# Mutating a nanobody against an OmpR/PhoB-type domain-containing protein

The target was an OmpR/PhoB-type domain-containing protein from Enterobacterales.

Target sequence: MPTEVYGFIINGCVIFNVEKRKLICYQDESADMAFSIKIVSLNDTQSRLLSFLLRNRGDDFIDKENIMESVWDDFGLSSSSQRLWQSVNDLRKKLFVVGVKNDIIINVHGAGYKIDDSQVLSLYAY

Starting nanobody, numbered sequentially: QVQLVESGGGLVQAGGSLRLSCAASGRTDDILAMGWFRQAQGKEREFVATITWESGITYYTNSVKGRFTISRDDATNTVYLQMNSLKPEDTAIYYCAAYLPDPSDSDDVGSAEKYWGQGTQVTVSS

Folding the sequences together gives this model.
């Protein structure tokens, strides 16, 4: 029974491979009839952050203390609300550049973030 | 760094079928996608079909949808193009393409490079 999510499809067109830390857009929007592939690399923290947000996308919101614990603290890294905010902004930029034109990460002021669940599907490995 | 060898081209009457094959060798571990382009005499090379390597997602140019099927064999790094209901306007040199990351690209943002085979002639007579 496949139980392991290896990645996500975002907006039906961008694949996030968690282990390889890649955002990959197949069929760039700028191509008229040409096929191309755009690749954006994430560092370890960015990949963990995006993976954590997407795995928890069904929740009303994702608490910032839980994010900081799972993405930084559990890996022996220091965390802060400011570092989280900057990392989310950096993720937004990378998502936009690779082809996710609608921001899927929604601020919940003072509390954390939520994900536009309608734009995301999980990819499972057997 | 990657070598692509096409086969399966030939002459066929309109309404007939052909199956193209393309085997990749060399630097195959990084293949992101493989596919087919074609170039009719006096025209520019145009996209036909692509299949993503990890996820198996397929893309087709509109003029071949429903008639052509792209598939892959992971074990042999081979892509196939099953071409049914062939028309004279399908006459072209068909080129295999492989998409790999640019090995010299150290930036977080990049594009896959395309590597080409030598091409195989497909001729559809009326």
């Amino acid at each position: 029974m496949p139980t392991e999510v290896y990645g996500f499809i975002i907006n039906g067109c961008v694949i996030f491979n968690v282990e390889k830390r890649k955002l990959i857009c197949y069929q760039d929007e700028s191509a008229d009839m040409a096929f191309s592939i755009k690749i954006v690399s994430l560092n370890d923290t960015q990949s963990r952050l995006l993976s954590f947000l997407l795995r928890n996308r069904g929740d009303d919101f994702i608490d910032k203390e839980n994010i900081m614990e799972s993405v930084w603290d559990d890996f022996g890294l220091s965390s802060s609300s400011q570092r989280l905010w900057q990392s989310v902004n950096d993720l937004r930029k990378k998502l936009f550049v690779v082809g996710v034109k609608n921001d899927i990460i929604i601020n919940v002021h003072g509390a954390g973030y939520k994900i536009d669940d309608s734009q995301v599907l999980s990819l499972y490995a057997y | 760094q990657v070598q692509l060898v096409e086969s399966g081209g030939g002459l066929v009457q309109a309404g007939g079928s052909l199956r193209l094959s393309c085997a990749a060798s060399g630097r195959t571990d990084d293949i992101l996608a493989m596919g087919w382009f074609r170039q009719a005499q006096g025209k520019e090379r145009e996209f036909v079909a692509t299949i993503t390597w990890e996820s198996g997602i397929t893309y087709y140019t509109n003029s071949v949808k429903g008639r052509f099927t792209i598939s892959r064999d992971d074990a042999t790094n081979t892509v196939y193009l099953q071409m049914n209901s062939l028309k004279p306007e399908d006459t072209a040199i068909y080129y295999c393409a492989a998409y790999l990351p640019d090995p010299s690209d150290s930036d977080d943002v990049g594009s896959a490079e395309k590597y080409w085979g030598q091409g195989t002639q497909v001729t559809v007579s009326s």

Every structure here was computed, and every binding outcome was inferred from those models rather than measured.

## Round 1: T52->I + S55->R + Y59->L

T52->I + S55->R + Y59->L gave a predicted loss against the starting parent. In the binder's CDR2, T52 and Y59 had both rested against target Y26, and Y59 also met target F35, while S55 only grazed target Y6 and I15. The mutant could not be placed reliably, so its contacts offered no explanation. Losing the aromatic ring at 59 was one possible cause.

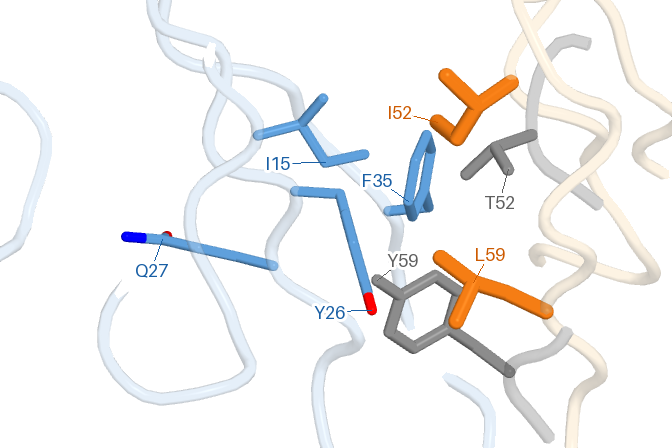
Y59->L and T52->I are shown near target I15, Y26, Q27 and F35, with old side chains gray, new ones orange and target residues blue. These views use one predicted model apiece and draw its polar contacts as dashes; the text goes by what most predictions agree on, which may be fewer bonds.

## Round 2: Y99->K + S111->Y

Y99->K + S111->Y was predicted to weaken binding sharply. Y99 in CDR3 had packed against target F35 and I37 and hydrogen-bonded to the F35 backbone, whereas binder S111 hardly reached the target. No dependable complex emerged. A charge in that hydrophobic spot seemed the likelier problem, although the mutations were not separated.

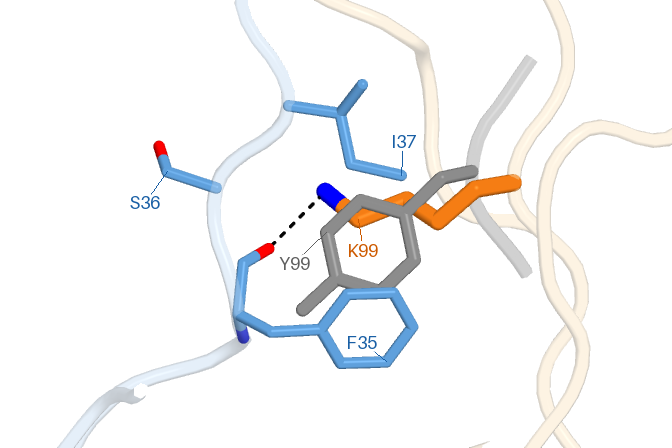
Y99->K is shown beside target F35, S36 and I37.

## Round 3: T52->F

T52->F alone made a poorer predicted binder. The threonine had contacted target Y26, but the phenylalanine version had no trustworthy docked arrangement, leaving the cause unclear. The starting design remained the parent.

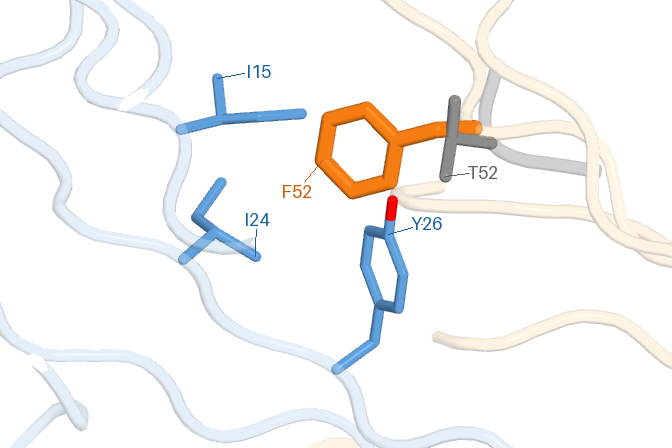
T52->F is shown with target I15, I24 and Y26.

## Round 4: S55->V + G110->K

S55->V + G110->K produced a predicted gain and became the parent. Where serine had only brushed the surface, V55 nestled against target I15 and L123, nonpolar strand residues well suited to valine. Binder K110 kept the glycine's main-chain hydrogen bond with target I39.

Binder V109 also gained contact with target K38, while D108 lost its bonds to target S41 and K94, and F47 left target A34. The hydrophobic contact at 55 was a plausible source of the gain, but it was never tested alone.

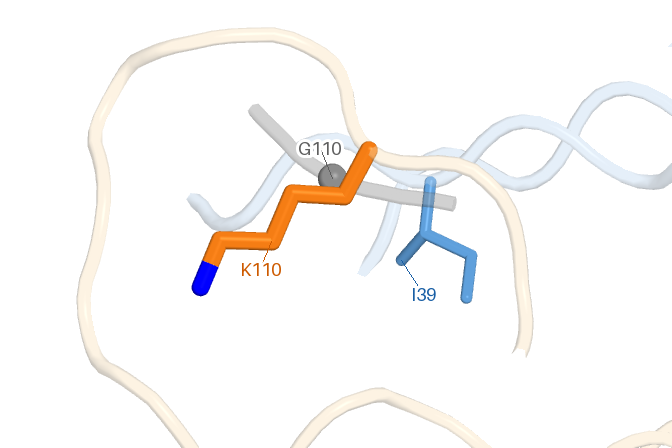
G110->K is shown next to target I39.

## Round 5: I57->V

I57->V was predicted to weaken binding and was dropped. Neither side chain at this CDR2 position touched the target consistently, yet binder Y99 lost its hydrogen bond to the target F35 backbone. The effect may therefore have been indirect.

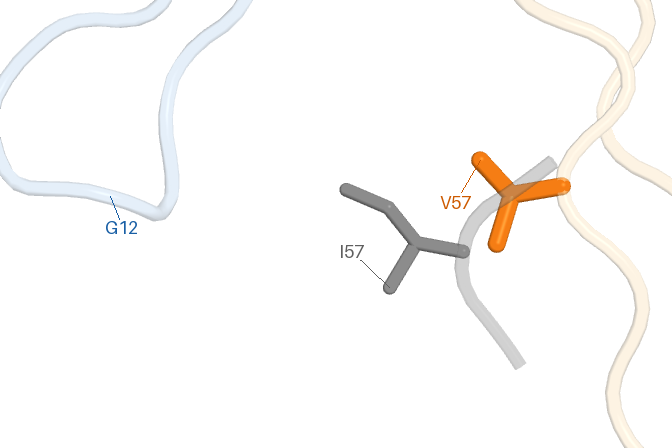
I57->V is shown with target G12.

## Round 6: Y59->E + Y99->F

With Y59->E + Y99->F came a predicted loss. Binder E59 still reached target F35 but no longer Y26. Binder F99 stayed against target F35 and I37 but, lacking a hydroxyl, gave up the hydrogen bond. A carboxylate was probably a poor partner for this aromatic surface, though either mutation could have contributed.

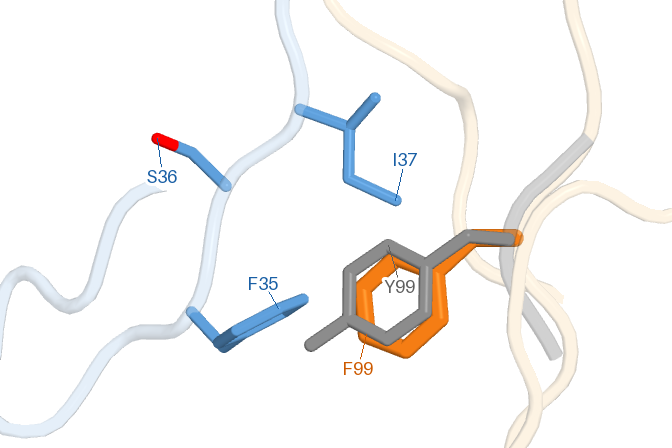
Y99->F is shown alongside target F35, S36 and I37.

## Round 7: L32->R + D108->G + S111->K

L32->R + D108->G + S111->K made a much poorer predicted binder. L32 in CDR1 had lain against target I37 and I39. Arginine kept the first contact, lost the second and brought a positive charge close to target K20. Binder positions 108 and 111 were marginal contacts before and after, so repulsion and reduced packing at 32 were the most visible suspects.

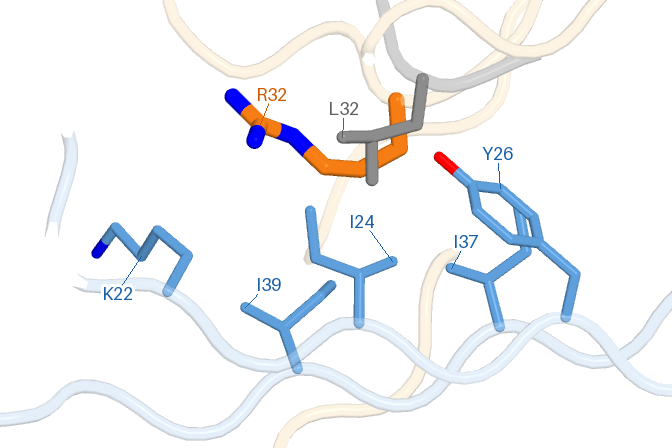
L32->R is shown among target K22, I24, Y26, I37 and I39.

## Round 8: L32->N

L32->N also gave a predicted loss. The hydrogen bond from its backbone to target Y26 survived, but packing against target I37 and I39 disappeared. Binder D108 regained its bonds to target S41 and K94 without rescuing the result. This suggested that position 32 needed a nonpolar side chain to face the isoleucines.

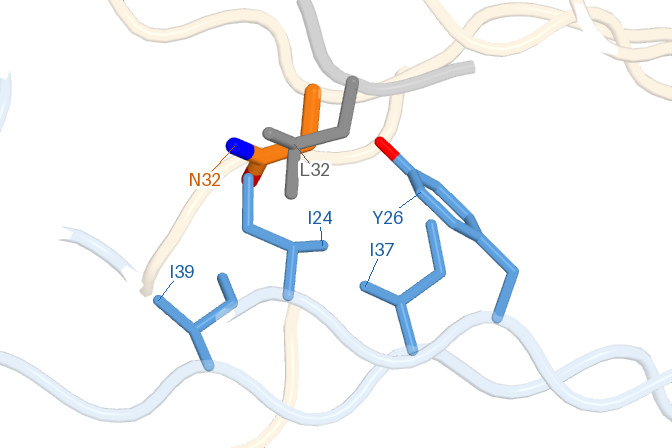
L32->N is shown with target I24, Y26, I37 and I39.

## Round 9: D29->R + I57->V

D29->R + I57->V was predicted to weaken binding. Position 29 in CDR1 only skimmed target K20 with either charge, and binder position 57 again had no stable contact. The contacts did not explain the loss, although I57->V had already been unfavorable alone.

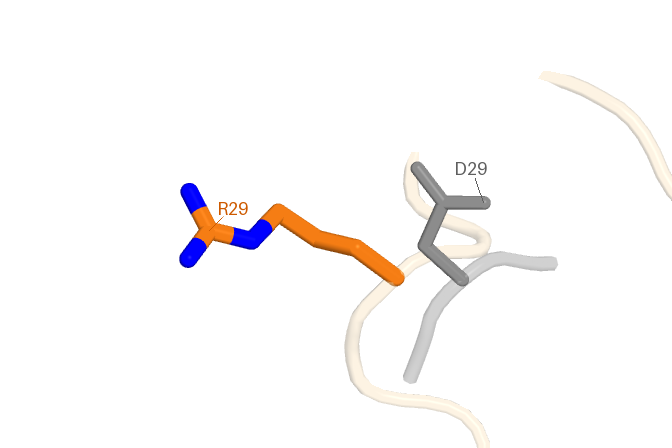
D29->R is shown with no target residue near enough to draw.

## Round 10: D108->E

D108->E left predicted binding essentially unchanged, so the round 4 parent stayed. The aspartate in CDR3 had grazed target I39, and glutamate added only glancing contact with target V40 and S41. A longer side chain of the same charge apparently offered little there.

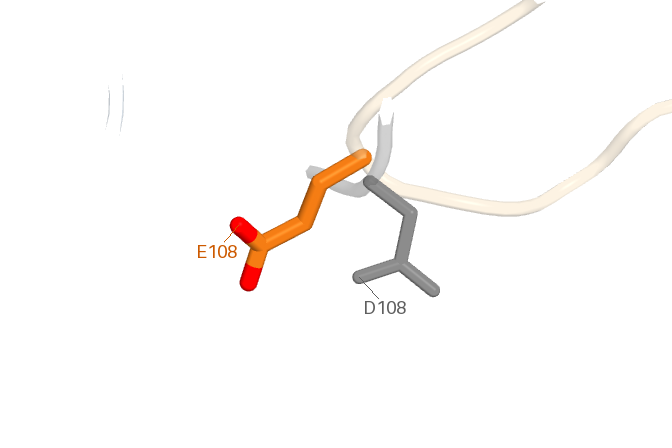
D108->E is shown without target residues, none being close enough.

## Round 11: L32->V + T50->V + E54->R

L32->V + T50->V + E54->R was predicted to strengthen binding, and all three were carried forward. Binder V32 kept target I37 and the backbone bond to target Y26, while exchanging target I39 for I24. In CDR2, V50 met target F35 as threonine had, now with a methyl replacing the hydroxyl. R54 traded a hydrogen bond to target N17 for packing against target Y6, a common arrangement for arginine beside a ring.

Framework F47 also gained a main-chain bond with target M33 and contact with A34, and binder P101 reached target I39. No single mutation could be credited.

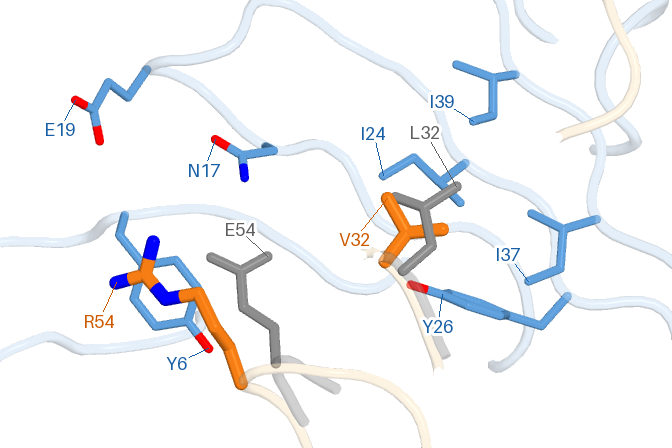
L32->V and E54->R are shown with target Y6, N17, E19, I24, Y26, I37 and I39.

## Round 12: T52->W + Y99->I + K114->Y

T52->W + Y99->I + K114->Y caused a large predicted loss. In the parent, T52 had touched target Y26, Y99 had engaged target F35 and I37, and K114 had just reached target F35. The mutant's placement was too uncertain to interpret. Removing the ring at 99 echoed round 2, but tryptophan's bulk could also have mattered.

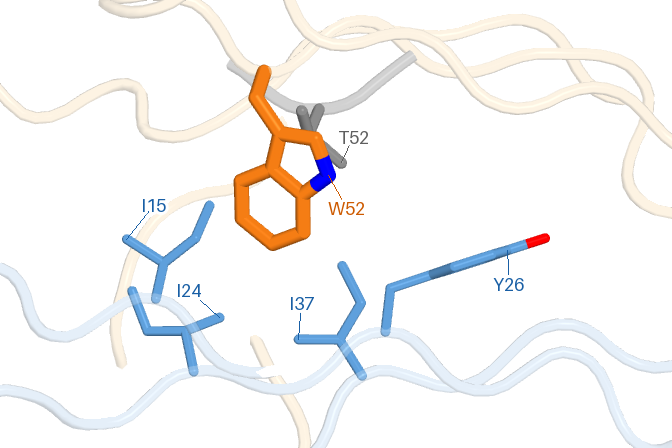
T52->W is shown near target I15, I24, Y26 and I37.

## Round 13: T52->F

T52->F, now on the round 11 parent, made a far better predicted binder and was kept. Threonine had reached only target Y26, whereas the ring spanned Y26, F35 and I37. Binder F37, F47 and I57 gained packing against target A34, M33 and Y26, respectively. In exchange, binder V32 lost its links to target Y26 and I37, and F47 left target A34.

The same mutation had been unfavorable in round 3, so its value depended on the mutations acquired since. Perhaps the smaller residue at binder position 32 made room for the ring, but that pairing was not isolated.

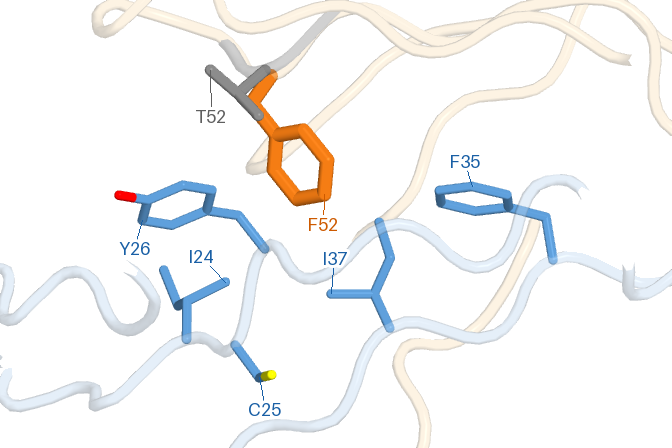
T52->F is shown among target I24, C25, Y26, F35 and I37.

## Round 14: D29->S + S111->D

D29->S + S111->D resulted in a predicted loss. Binder position 29 remained barely within reach of target K20. D111 turned a marginal CDR3 contact into a salt bridge with target K38, but binder F47 stopped packing against target M33. The new ion pair may not have repaid the cost of removing water from the charges.

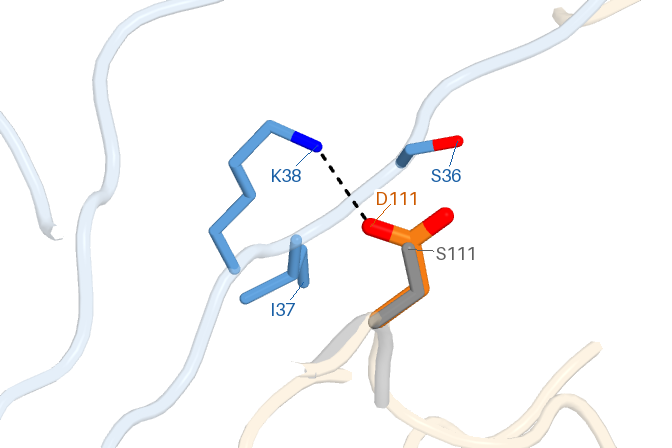
S111->D is shown beside target S36, I37 and K38.

## Round 15: S106->T + D107->G + K110->E

S106->T + D107->G + K110->E, all in CDR3, was predicted to weaken binding greatly. Glycine erased the packing and salt bridge between D107 and K94 on a target helix, and T106 lost a faint contact with target S41. E110 kept the main-chain bond to target I39 and added packing there.

Other contacts shifted too: binder R54 gained a salt bridge with target E19, while Y59 lost its hydrogen bond to target Y26. Losing the K94 contact and loosening the loop with glycine were plausible causes, though the charge reversal could not be excluded.

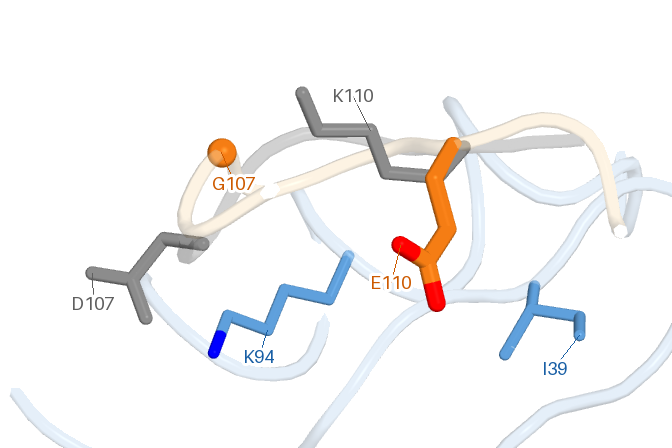
K110->E and D107->G are shown with target I39 and K94.

## Round 16: Y59->T + Y99->F

Y59->T + Y99->F was about neutral for predicted binding and was not adopted. Binder Y59 had contacted target Y26, Q27, D28 and F35, whereas threonine merely brushed Y26. Binder F99 kept its packing but lost its hydrogen bond. Target F35 gained packing from binder F37 and a hydrogen bond from binder K114, which may have compensated.

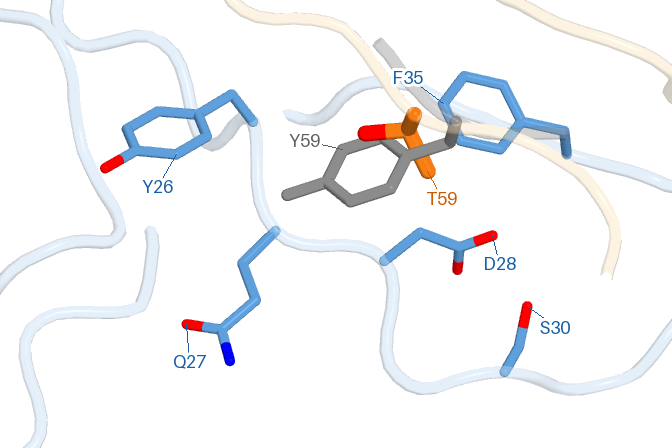
Y59->T is shown near target Y26, Q27, D28, S30 and F35.

## The resulting design and what the target wants

The best design came from round 13. It carried L32->V + T50->V + T52->F + E54->R + S55->V + G110->K and was a far better predicted binder than the start, with a confidently modelled interface.

Final sequence: QVQLVESGGGLVQAGGSLRLSCAASGRTDDIVAMGWFRQAQGKEREFVAVIFWRVGITYYTNSVKGRFTISRDDATNTVYLQMNSLKPEDTAIYYCAAYLPDPSDSDDVKSAEKYWGQGTQVTVSS

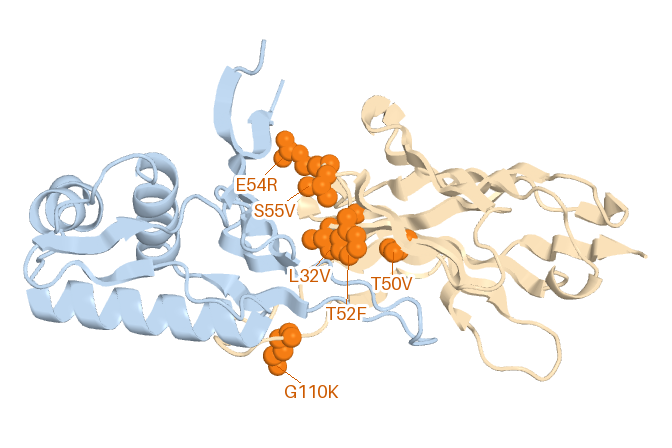
The whole complex is shown with the target pale blue, the binder pale orange and side chains that differ from the start as orange spheres.

The predictions favored aromatic and hydrophobic cover over target Y26, F35 and I37, supplied by binder V50, F52, I57, Y59 and Y99, with framework F37 and F47 on the adjoining target loop. F52 helped only after other positions had changed. A ring at 99 appeared more important than its hydroxyl, and Y59 was replaceable in one combination. Around that core, the favored design placed valine at 32 against target I24 and I39, valine at 55 against target I15 and L123, and arginine at 54 against target Y6. CDR3 added main-chain bonds from K110 and A112 to target I39 and I37, plus an acidic D107 facing target K94.

The predictions argued against polar or positive residues at binder position 32 and against shortening I57. Less directly, because the mutations came in groups, they disfavored non-aromatic residues at 99, acids at 59 or 111, and removing D107 while reversing the charge at 110. Overall, they favored fuller nonpolar packing over additional salt bridges.